Student: What is the target, and where does the binder sit on it?

Tutor: It is a DUF1810 domain-containing protein from Weissella, possibly just one domain of it. The site spans several helices and nearby loops, mixing charged and aromatic side chains. Every structure and binding verdict here comes from computation, not from measurement.

Student: The target sequence is: MDEALANDIKRFILAQDEANSFQTAVDELTAGKKDSHWMWWVFPQLRALGTSERAVYYGLADVDEARAYLANDTLQERLLKVTNIVLGLTTTDIEAVFGDVDARKLQAAWTLFEAVATDKTPFATGLDRYFDGERHSATLAEI

The starting minibinder, 66 residues long and our first parent sequence, is: SEEERETYRREGRRLLYHIAERLGMSPELAAELRAKVEEGNLEFFRFLIRAFKALPPEDDDDSESQ

Folding the sequences together gives this model.
């Protein structure tokens, strides 16, 4: 069966709740260093950007699913919470916080959510502060 | 609720598909776990999430932090 077309937005909440993964992300980002594996379901990116099982399952299918993500009150609140924690860090060296690869995933996520959000400000601010205003080109090419 | 159980069944089938493929699971074991998925049980579904999260990365797209 082709797994790629499932649009149950609740999969993100379920991943975030399992083993307190969302709280772990909050704690690590507040401390200024990502140490464990939560990127795919806390800062999701478009499915087209990856080929792995996690990229397929936790990838957002398109801009409509990104909008559905933000339309879910819990997911919106959580995304804004972790975004605001990152915006509050004193360093501007985002690769020191996330590592090189996950910093790219952060850029991709903020680019996507900026494109679909009614209030773009938190995502645009993050892109300006940590990525010199550069949007993630592969994400832009897919929307 | 029944809606929640249907979510667990649908998402559980998807998670199990990936886990079984990645681990090269025997058809007999996969069939047993598929039957368990269809019960719609939350605790089994949580186990599948945990197992899926723990799969090793396949390439840099799935890279974990150092």
């Amino acid at each position: 069966m082709d797994e790629a077309l499932a649009n149950d937005i609740k999969r993100f909440i379920l991943a975030q709740d399992e083993a307190n993964s969302f709280q772990t992300a909050v704690d690590e980002l507040t401390a200024g260093k990502k140490d464990s594996h939560w990127m795919w379901w806390v800062f999701p990116q478009l499915r087209a950007l990856g080929t792995s099982e996690r990229a397929v399952y936790y990838g957002l299918a398109d801009v409509d699913e990104a909008r559905a993500y933000l339309a879910n009150d819990t997911l919106q609140e959580r995304l804004l919470k972790v975004t605001n924690i990152v915006l509050g860090l004193t360093t501007t060296d985002i690769e020191a916080v996330f590592g090189d690869v996950d910093a790219r995933k952060l850029q991709a996520a903020w680019t996507l959510f900026e494109a679909v959000a009614t209030d773009k400000t938190p995502f645009a601010t993050g892109l300006d502060r940590y990525f010199d205003g550069e949007r993630h080109s592969a994400t832009l090419a897919e929307i | 609720s029944e809606e929640e159980r249907e979510t667990y069944r649908r998402e559980g089938r998807r998670l199990l598909y990936h886990i079984a493929e990645r681990l090269g699971m025997s058809p007999e074991l996969a069939a047993e776990l598929r039957a368990k998925v269809e019960e719609g049980n939350l605790e089994f579904f949580r186990f599948l999430i945990r197992a899926f999260k723990a799969l090793p990365p396949e390439d840099d797209d799935d890279s974990e932090s150092q």

Would changing binder Lys53 to Val make a stronger or a weaker candidate?

Tutor: Weaker, the prediction suggests. From the third helix, lysine hydrogen-bonds to the backbone of target Ala15 and Glu18 and rests against Trp41. Valine yields no reliable pose, perhaps because it is too short to span that space.

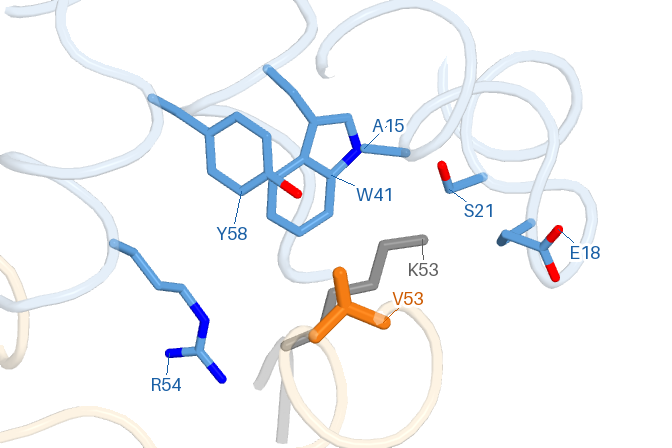
Lys53 to Val, with the old side chain gray, the new one orange, and target residues including Ala15, Glu18 and Trp41 blue. In every panel, a dashed line is a polar contact in that particular model; the description keeps to bonds found in a majority of the models.

Student: Does Arg13 to Asn give the target a stronger partner than the parent sequence?

Tutor: No, an equivalent one is predicted. Neither residue keeps contact with the target from this first-helix position. Only improvements are carried forward, so the parent sequence stands.

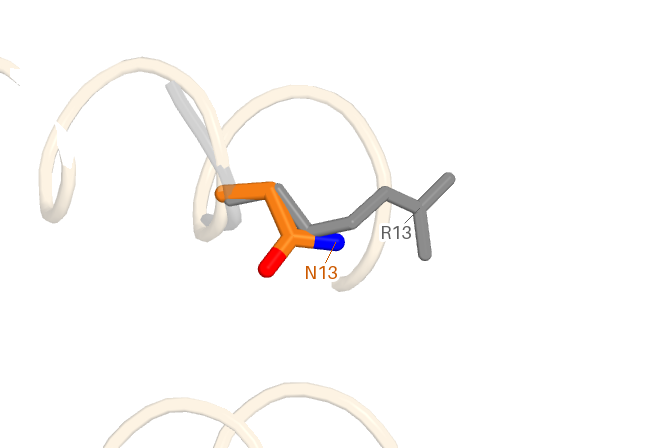
Arg13 to Asn, with no target residue near enough to draw.

Student: Is binding enhanced by His18 to Asn?

Tutor: No, predicted binding is essentially unaltered. Histidine, in the first helix, lies against target Glu53 and Val56. The smaller asparagine keeps only Glu53, apparently at little cost.

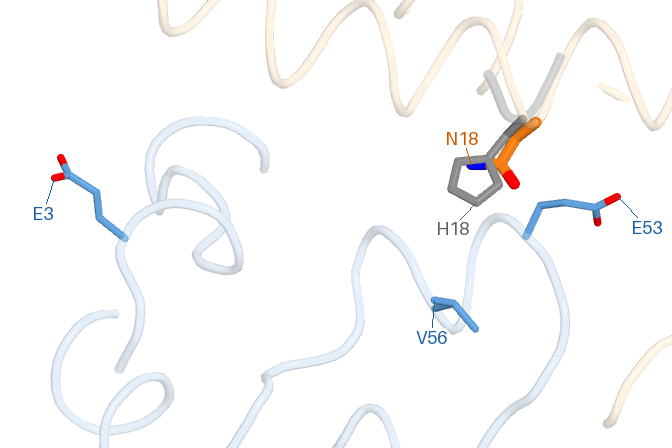
His18 to Asn beside target Glu53 and Val56.

Student: Is combining Leu55 to Ile, Asp62 to Pro and Ser63 to Gly deleterious?

Tutor: No, it is computed to be neutral. All sit in the binder's tail. Position 55 bonds to target Arg54 through its backbone, which isoleucine preserves, and position 62 has no lasting contact either way. Glycine gives up target Val101. Meanwhile, target Glu53 trades a salt bridge with binder Arg22 for a hydrogen bond with binder His18.

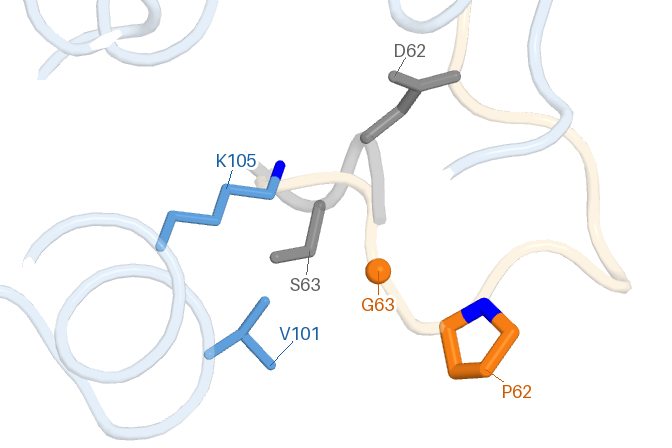
Ser63 to Gly and Asp62 to Pro near target Val101 and Lys105, with the old binder overlaid on the new pose.

Student: Frankly, is Ser63 to Gly alone bad news for binding?

Tutor: No, the predicted news is neutral. The contact with target Val101 disappears again, suggesting it is dispensable, while binder Arg14 now touches target Leu5 and bonds to its backbone.

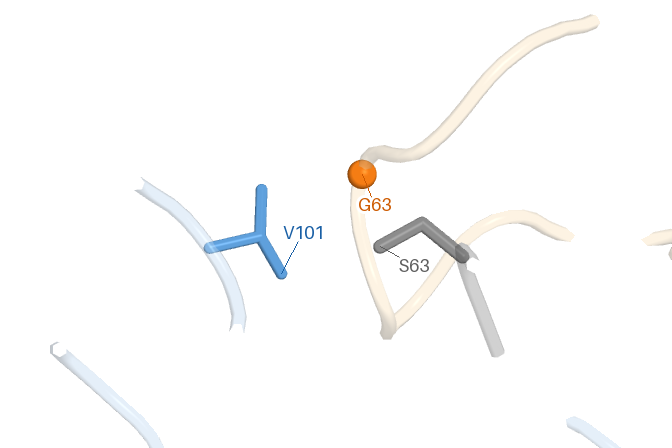
Ser63 to Gly near target Val101, with the old binder overlaid on the new pose.

Student: Would a variant with Arg14 to Gln, Leu15 to Phe and Arg22 to Gln be stronger or weaker?

Tutor: Weaker, as modelled. In the parent's first helix, Arg14 and Leu15 lean on target Tyr57, and Arg22 pairs with target Glu53. The variant has no dependable placement, and the blame cannot be assigned to any one change.

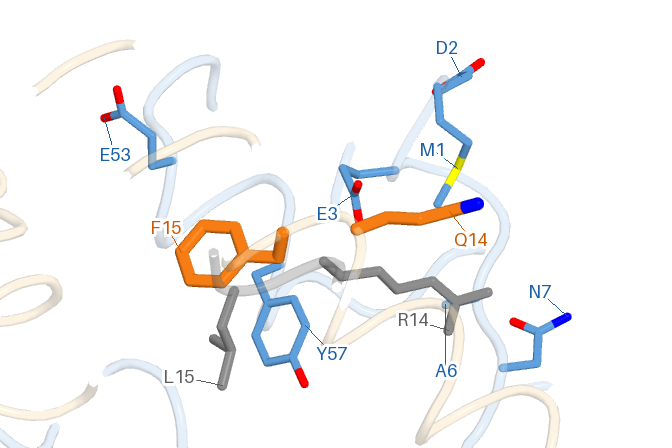
Arg14 to Gln and Leu15 to Phe near target Glu53 and Tyr57, with the variant overlaid on the earlier pose.

Student: Could you tell me whether Leu15 to Ala gives the target a stronger partner?

Tutor: No, a weaker one is expected, and no convincing pose emerges. Alanine's methyl group probably cannot replace leucine's hydrophobic contact with the ring of target Tyr57.

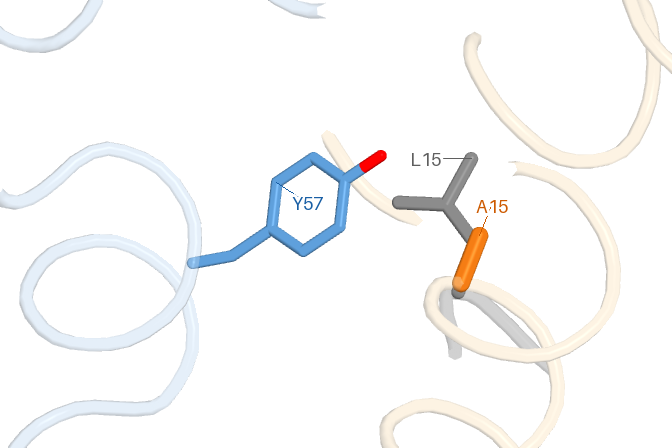
Leu15 to Ala beside target Tyr57.

Student: Does Asp62 to Asn enhance binding?

Tutor: No, computed binding is essentially unaltered. This tail position holds no lasting contact, with or without its charge. Binder Glu58 picks up target Ser52, to no evident benefit.

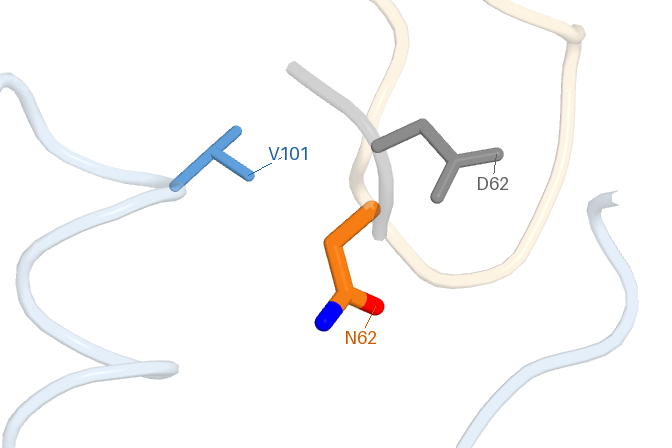
Asp62 to Asn near target Val101, with the old binder overlaid on the new pose.

Student: Is Leu15 to Arg deleterious?

Tutor: Yes, it is predicted to be deleterious. Leucine's neighbor is target Tyr57, and with long, charged arginine the complex cannot be placed with confidence. Taken with alanine, this suggests the position needs both suitable size and nonpolar character.

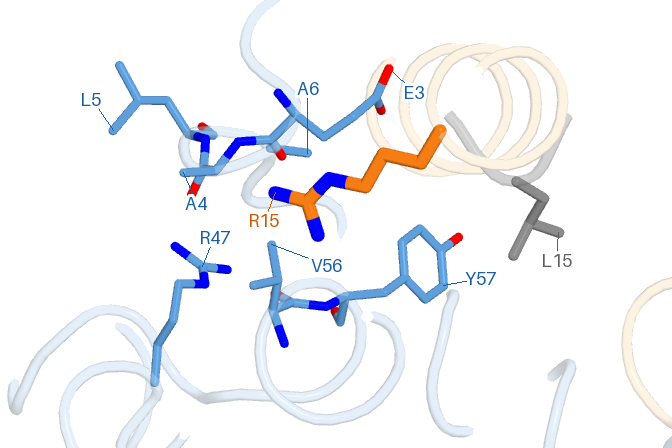
Leu15 to Arg near target Val56 and Tyr57, with the variant overlaid on the earlier pose.

Student: Plainly put, is His18 to Phe bad news?

Tutor: No, good news: predicted binding rises. Phenylalanine keeps target Glu53 and Val56 and adds Tyr57, so a larger, less polar ring seems to suit this patch. Elsewhere, binder Arg14 meets target Ala4, and binder Arg50 loses its salt bridge to target Glu18. This variant becomes the parent sequence.

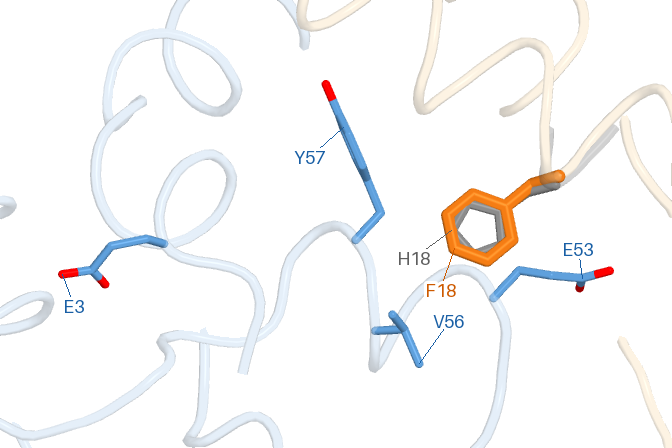
His18 to Phe beside target Glu53, Val56 and Tyr57.

Student: Would Glu11 to Gln make a stronger or a weaker candidate?

Tutor: Far stronger, by prediction. This first-helix glutamate hydrogen-bonds to target Tyr57 but puts its negative charge beside target Asp8. Glutamine, similar in size but neutral, bonds to both, probably turning repulsion into attraction. Other contacts shift too, with binder Thr7 reaching target Asn7 and binder Ile49 leaving target Glu18. Gln11 joins the parent sequence.

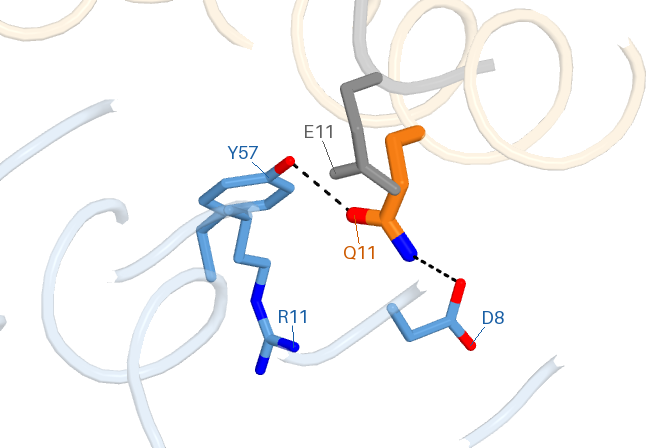
Glu11 to Gln beside target Asp8, Arg11 and Tyr57.

Student: Does Glu64 to Asp give the target a stronger partner than this parent?

Tutor: No, an equivalent one, as modelled. The tail glutamate only grazes target Val101 and Asp102, and the shorter aspartate just brushes Asp102. A new salt bridge between binder Glu4 and target Lys10 brings no clear gain.

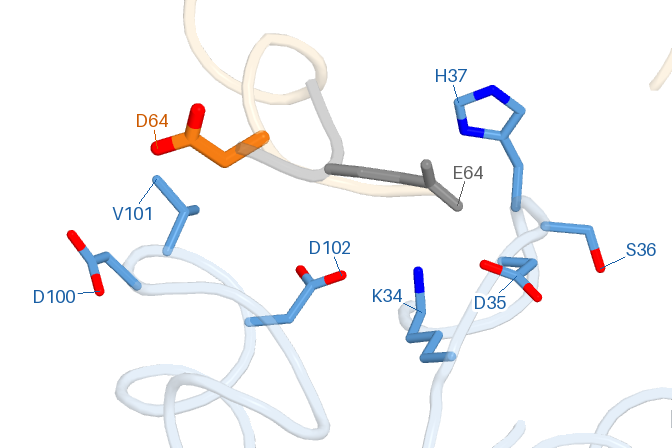
Glu64 to Asp near target His37, Val101 and Asp102.

Student: Is binding enhanced by Glu21 to Arg?

Tutor: No, it is expected to be essentially unaltered. Although the charge reverses, neither side chain steadily engages the target from this first-helix position in these two models.

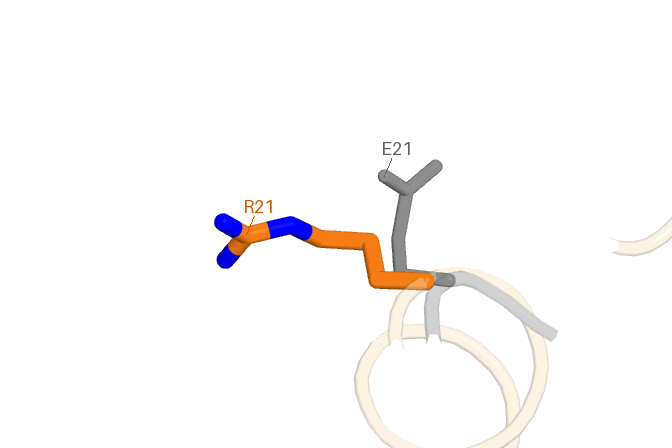
Glu21 to Arg, with no target residue near enough to draw.

Student: Are Ile49 to Thr, Lys53 to Ile and Glu64 to Asp deleterious together?

Tutor: No, they are neutral in the prediction. Thr49, in the third helix, retains target Leu14 and Ala15, while Asp64 skims target Leu49. Ile53 loses lysine's side-chain hydrogen bonds and its salt bridge to target Glu18, but nestles against target Glu18, Trp41 and Tyr58 and keeps the backbone bond to Arg54. Being larger than valine, it may compensate through packing, though the other changes and different parent cloud that comparison.

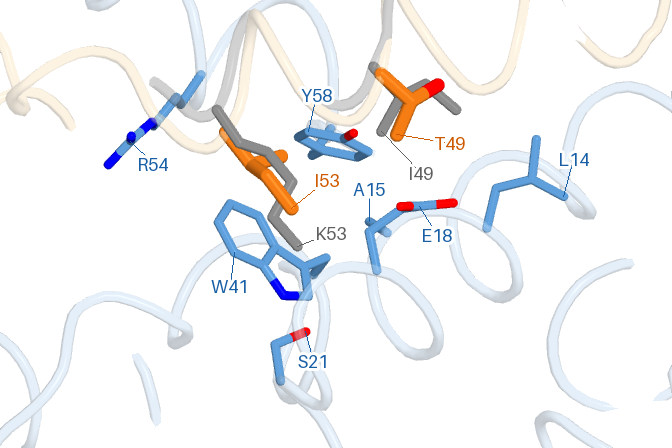
Lys53 to Ile and Ile49 to Thr among target Leu14, Glu18, Trp41 and Tyr58.

Student: Honestly, is the combination of Arg14 to Met, Ala30 to Val and Ile49 to Thr bad news?

Tutor: No, good news: modelled binding rises. Methionine keeps the contact with target Tyr57 while removing a positive charge near target Arg11 and Arg47. Position 30, in the second helix, stays off the interface, and Thr49 exchanges packing against target Leu14 and Ala15 for light touches on Ala15 and Tyr58. Binder Gln11 loses its hydrogen bond to target Tyr57 but gains one to the Asp8 backbone. Charge relief is a plausible cause, but no variant isolates it. All three changes enter the parent sequence.

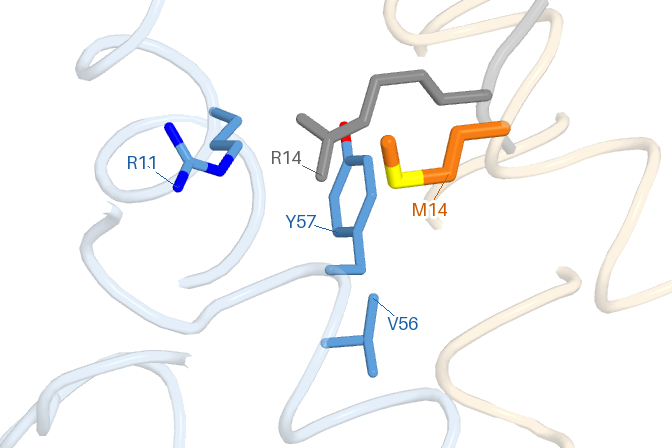
Arg14 to Met beside target Arg11, Val56 and Tyr57.

Student: Would Glu21 to Arg, Phe45 to Val and Glu64 to Asp make a stronger or a weaker candidate?

Tutor: Weaker, it seems from the prediction. Arg21 gains a salt bridge with target Glu53, and Asp64 swaps a faint touch on target Lys33 for a bond to the Thr51 backbone. However, Val45 in the third helix scarcely reaches target Leu14, where phenylalanine sits snugly, and binder Glu4 and Lys53 lose their salt bridges to target Lys10 and Glu18. Losing the ring is the likeliest cause, since the other changes are each neutral in an earlier parent, but that remains an inference.

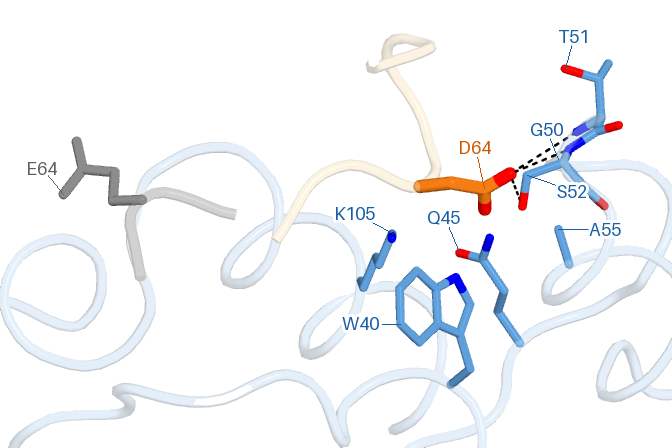
Glu64 to Asp near target Thr51 and Ser52, with the old binder overlaid on the new pose.

Student: Could you tell me whether Arg50 to Gln, Phe52 to Val and Glu58 to Thr give the target a stronger partner?

Tutor: No, a far weaker one is predicted. Gln50 preserves the contact with target Glu18. Phe52, also in the third helix, fits against target Glu53, Arg54, Tyr57 and Tyr58, whereas valine merely grazes the first two. In the tail, Thr58 gives up target Ser52 and Glu53, and binder Pro57 leaves target Trp40. The lost aromatic packing may matter most, but the changes are not separated.

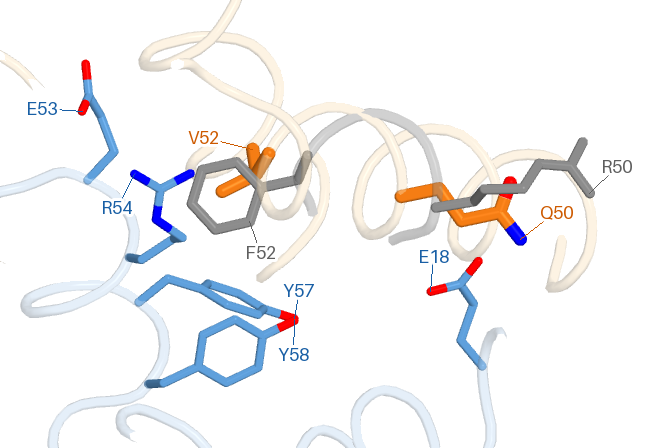
Phe52 to Val and Arg50 to Gln among target Glu18, Arg54, Tyr57 and Tyr58.

Student: Which design is best overall?

Tutor: The one carrying Glu11 to Gln, Arg14 to Met, His18 to Phe, Ala30 to Val and Ile49 to Thr. It is predicted to bind far better than the start, with a confidently modelled interface.

Its sequence is: SEEERETYRRQGRMLLYFIAERLGMSPELVAELRAKVEEGNLEFFRFLTRAFKALPPEDDDDSESQ

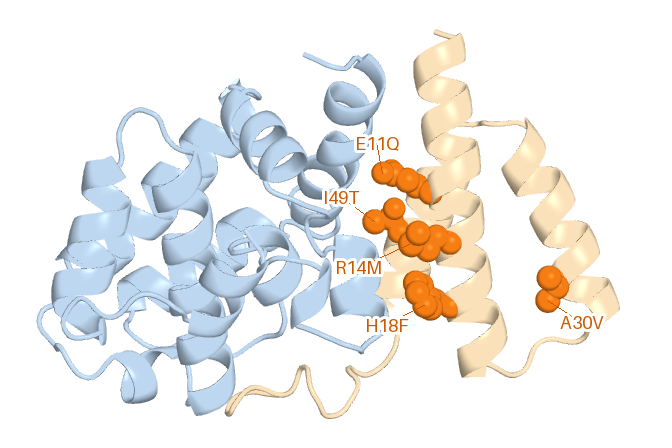
The final complex, with the target pale blue, the binder pale orange and side chains that differ from the start as orange spheres.

Student: What does this target want from a binder?

Tutor: The predictions favor nonpolar side chains around target Tyr57 and its neighbors: leucine at binder position 15, phenylalanine at 18 and, on evidence from combined changes, methionine at 14 and phenylalanine at 52. Binder Phe45 probably supplies useful bulk against target Leu14. Binder position 11 does best with a neutral hydrogen-bonding group beside target Asp8, and position 53 seems to need enough reach to meet target Glu18 and Trp41, as lysine does.

They disfavor a negative charge at binder position 11, possibly a positive one at 14, alanine or arginine at 15, valine at 53, and variants that shrink the phenylalanines at 45 or 52. Changes at 13, 21 and 62 to 64 make little predicted difference on their own, so an extra polar contact at the edge is unlikely to make up for poorer packing at the center.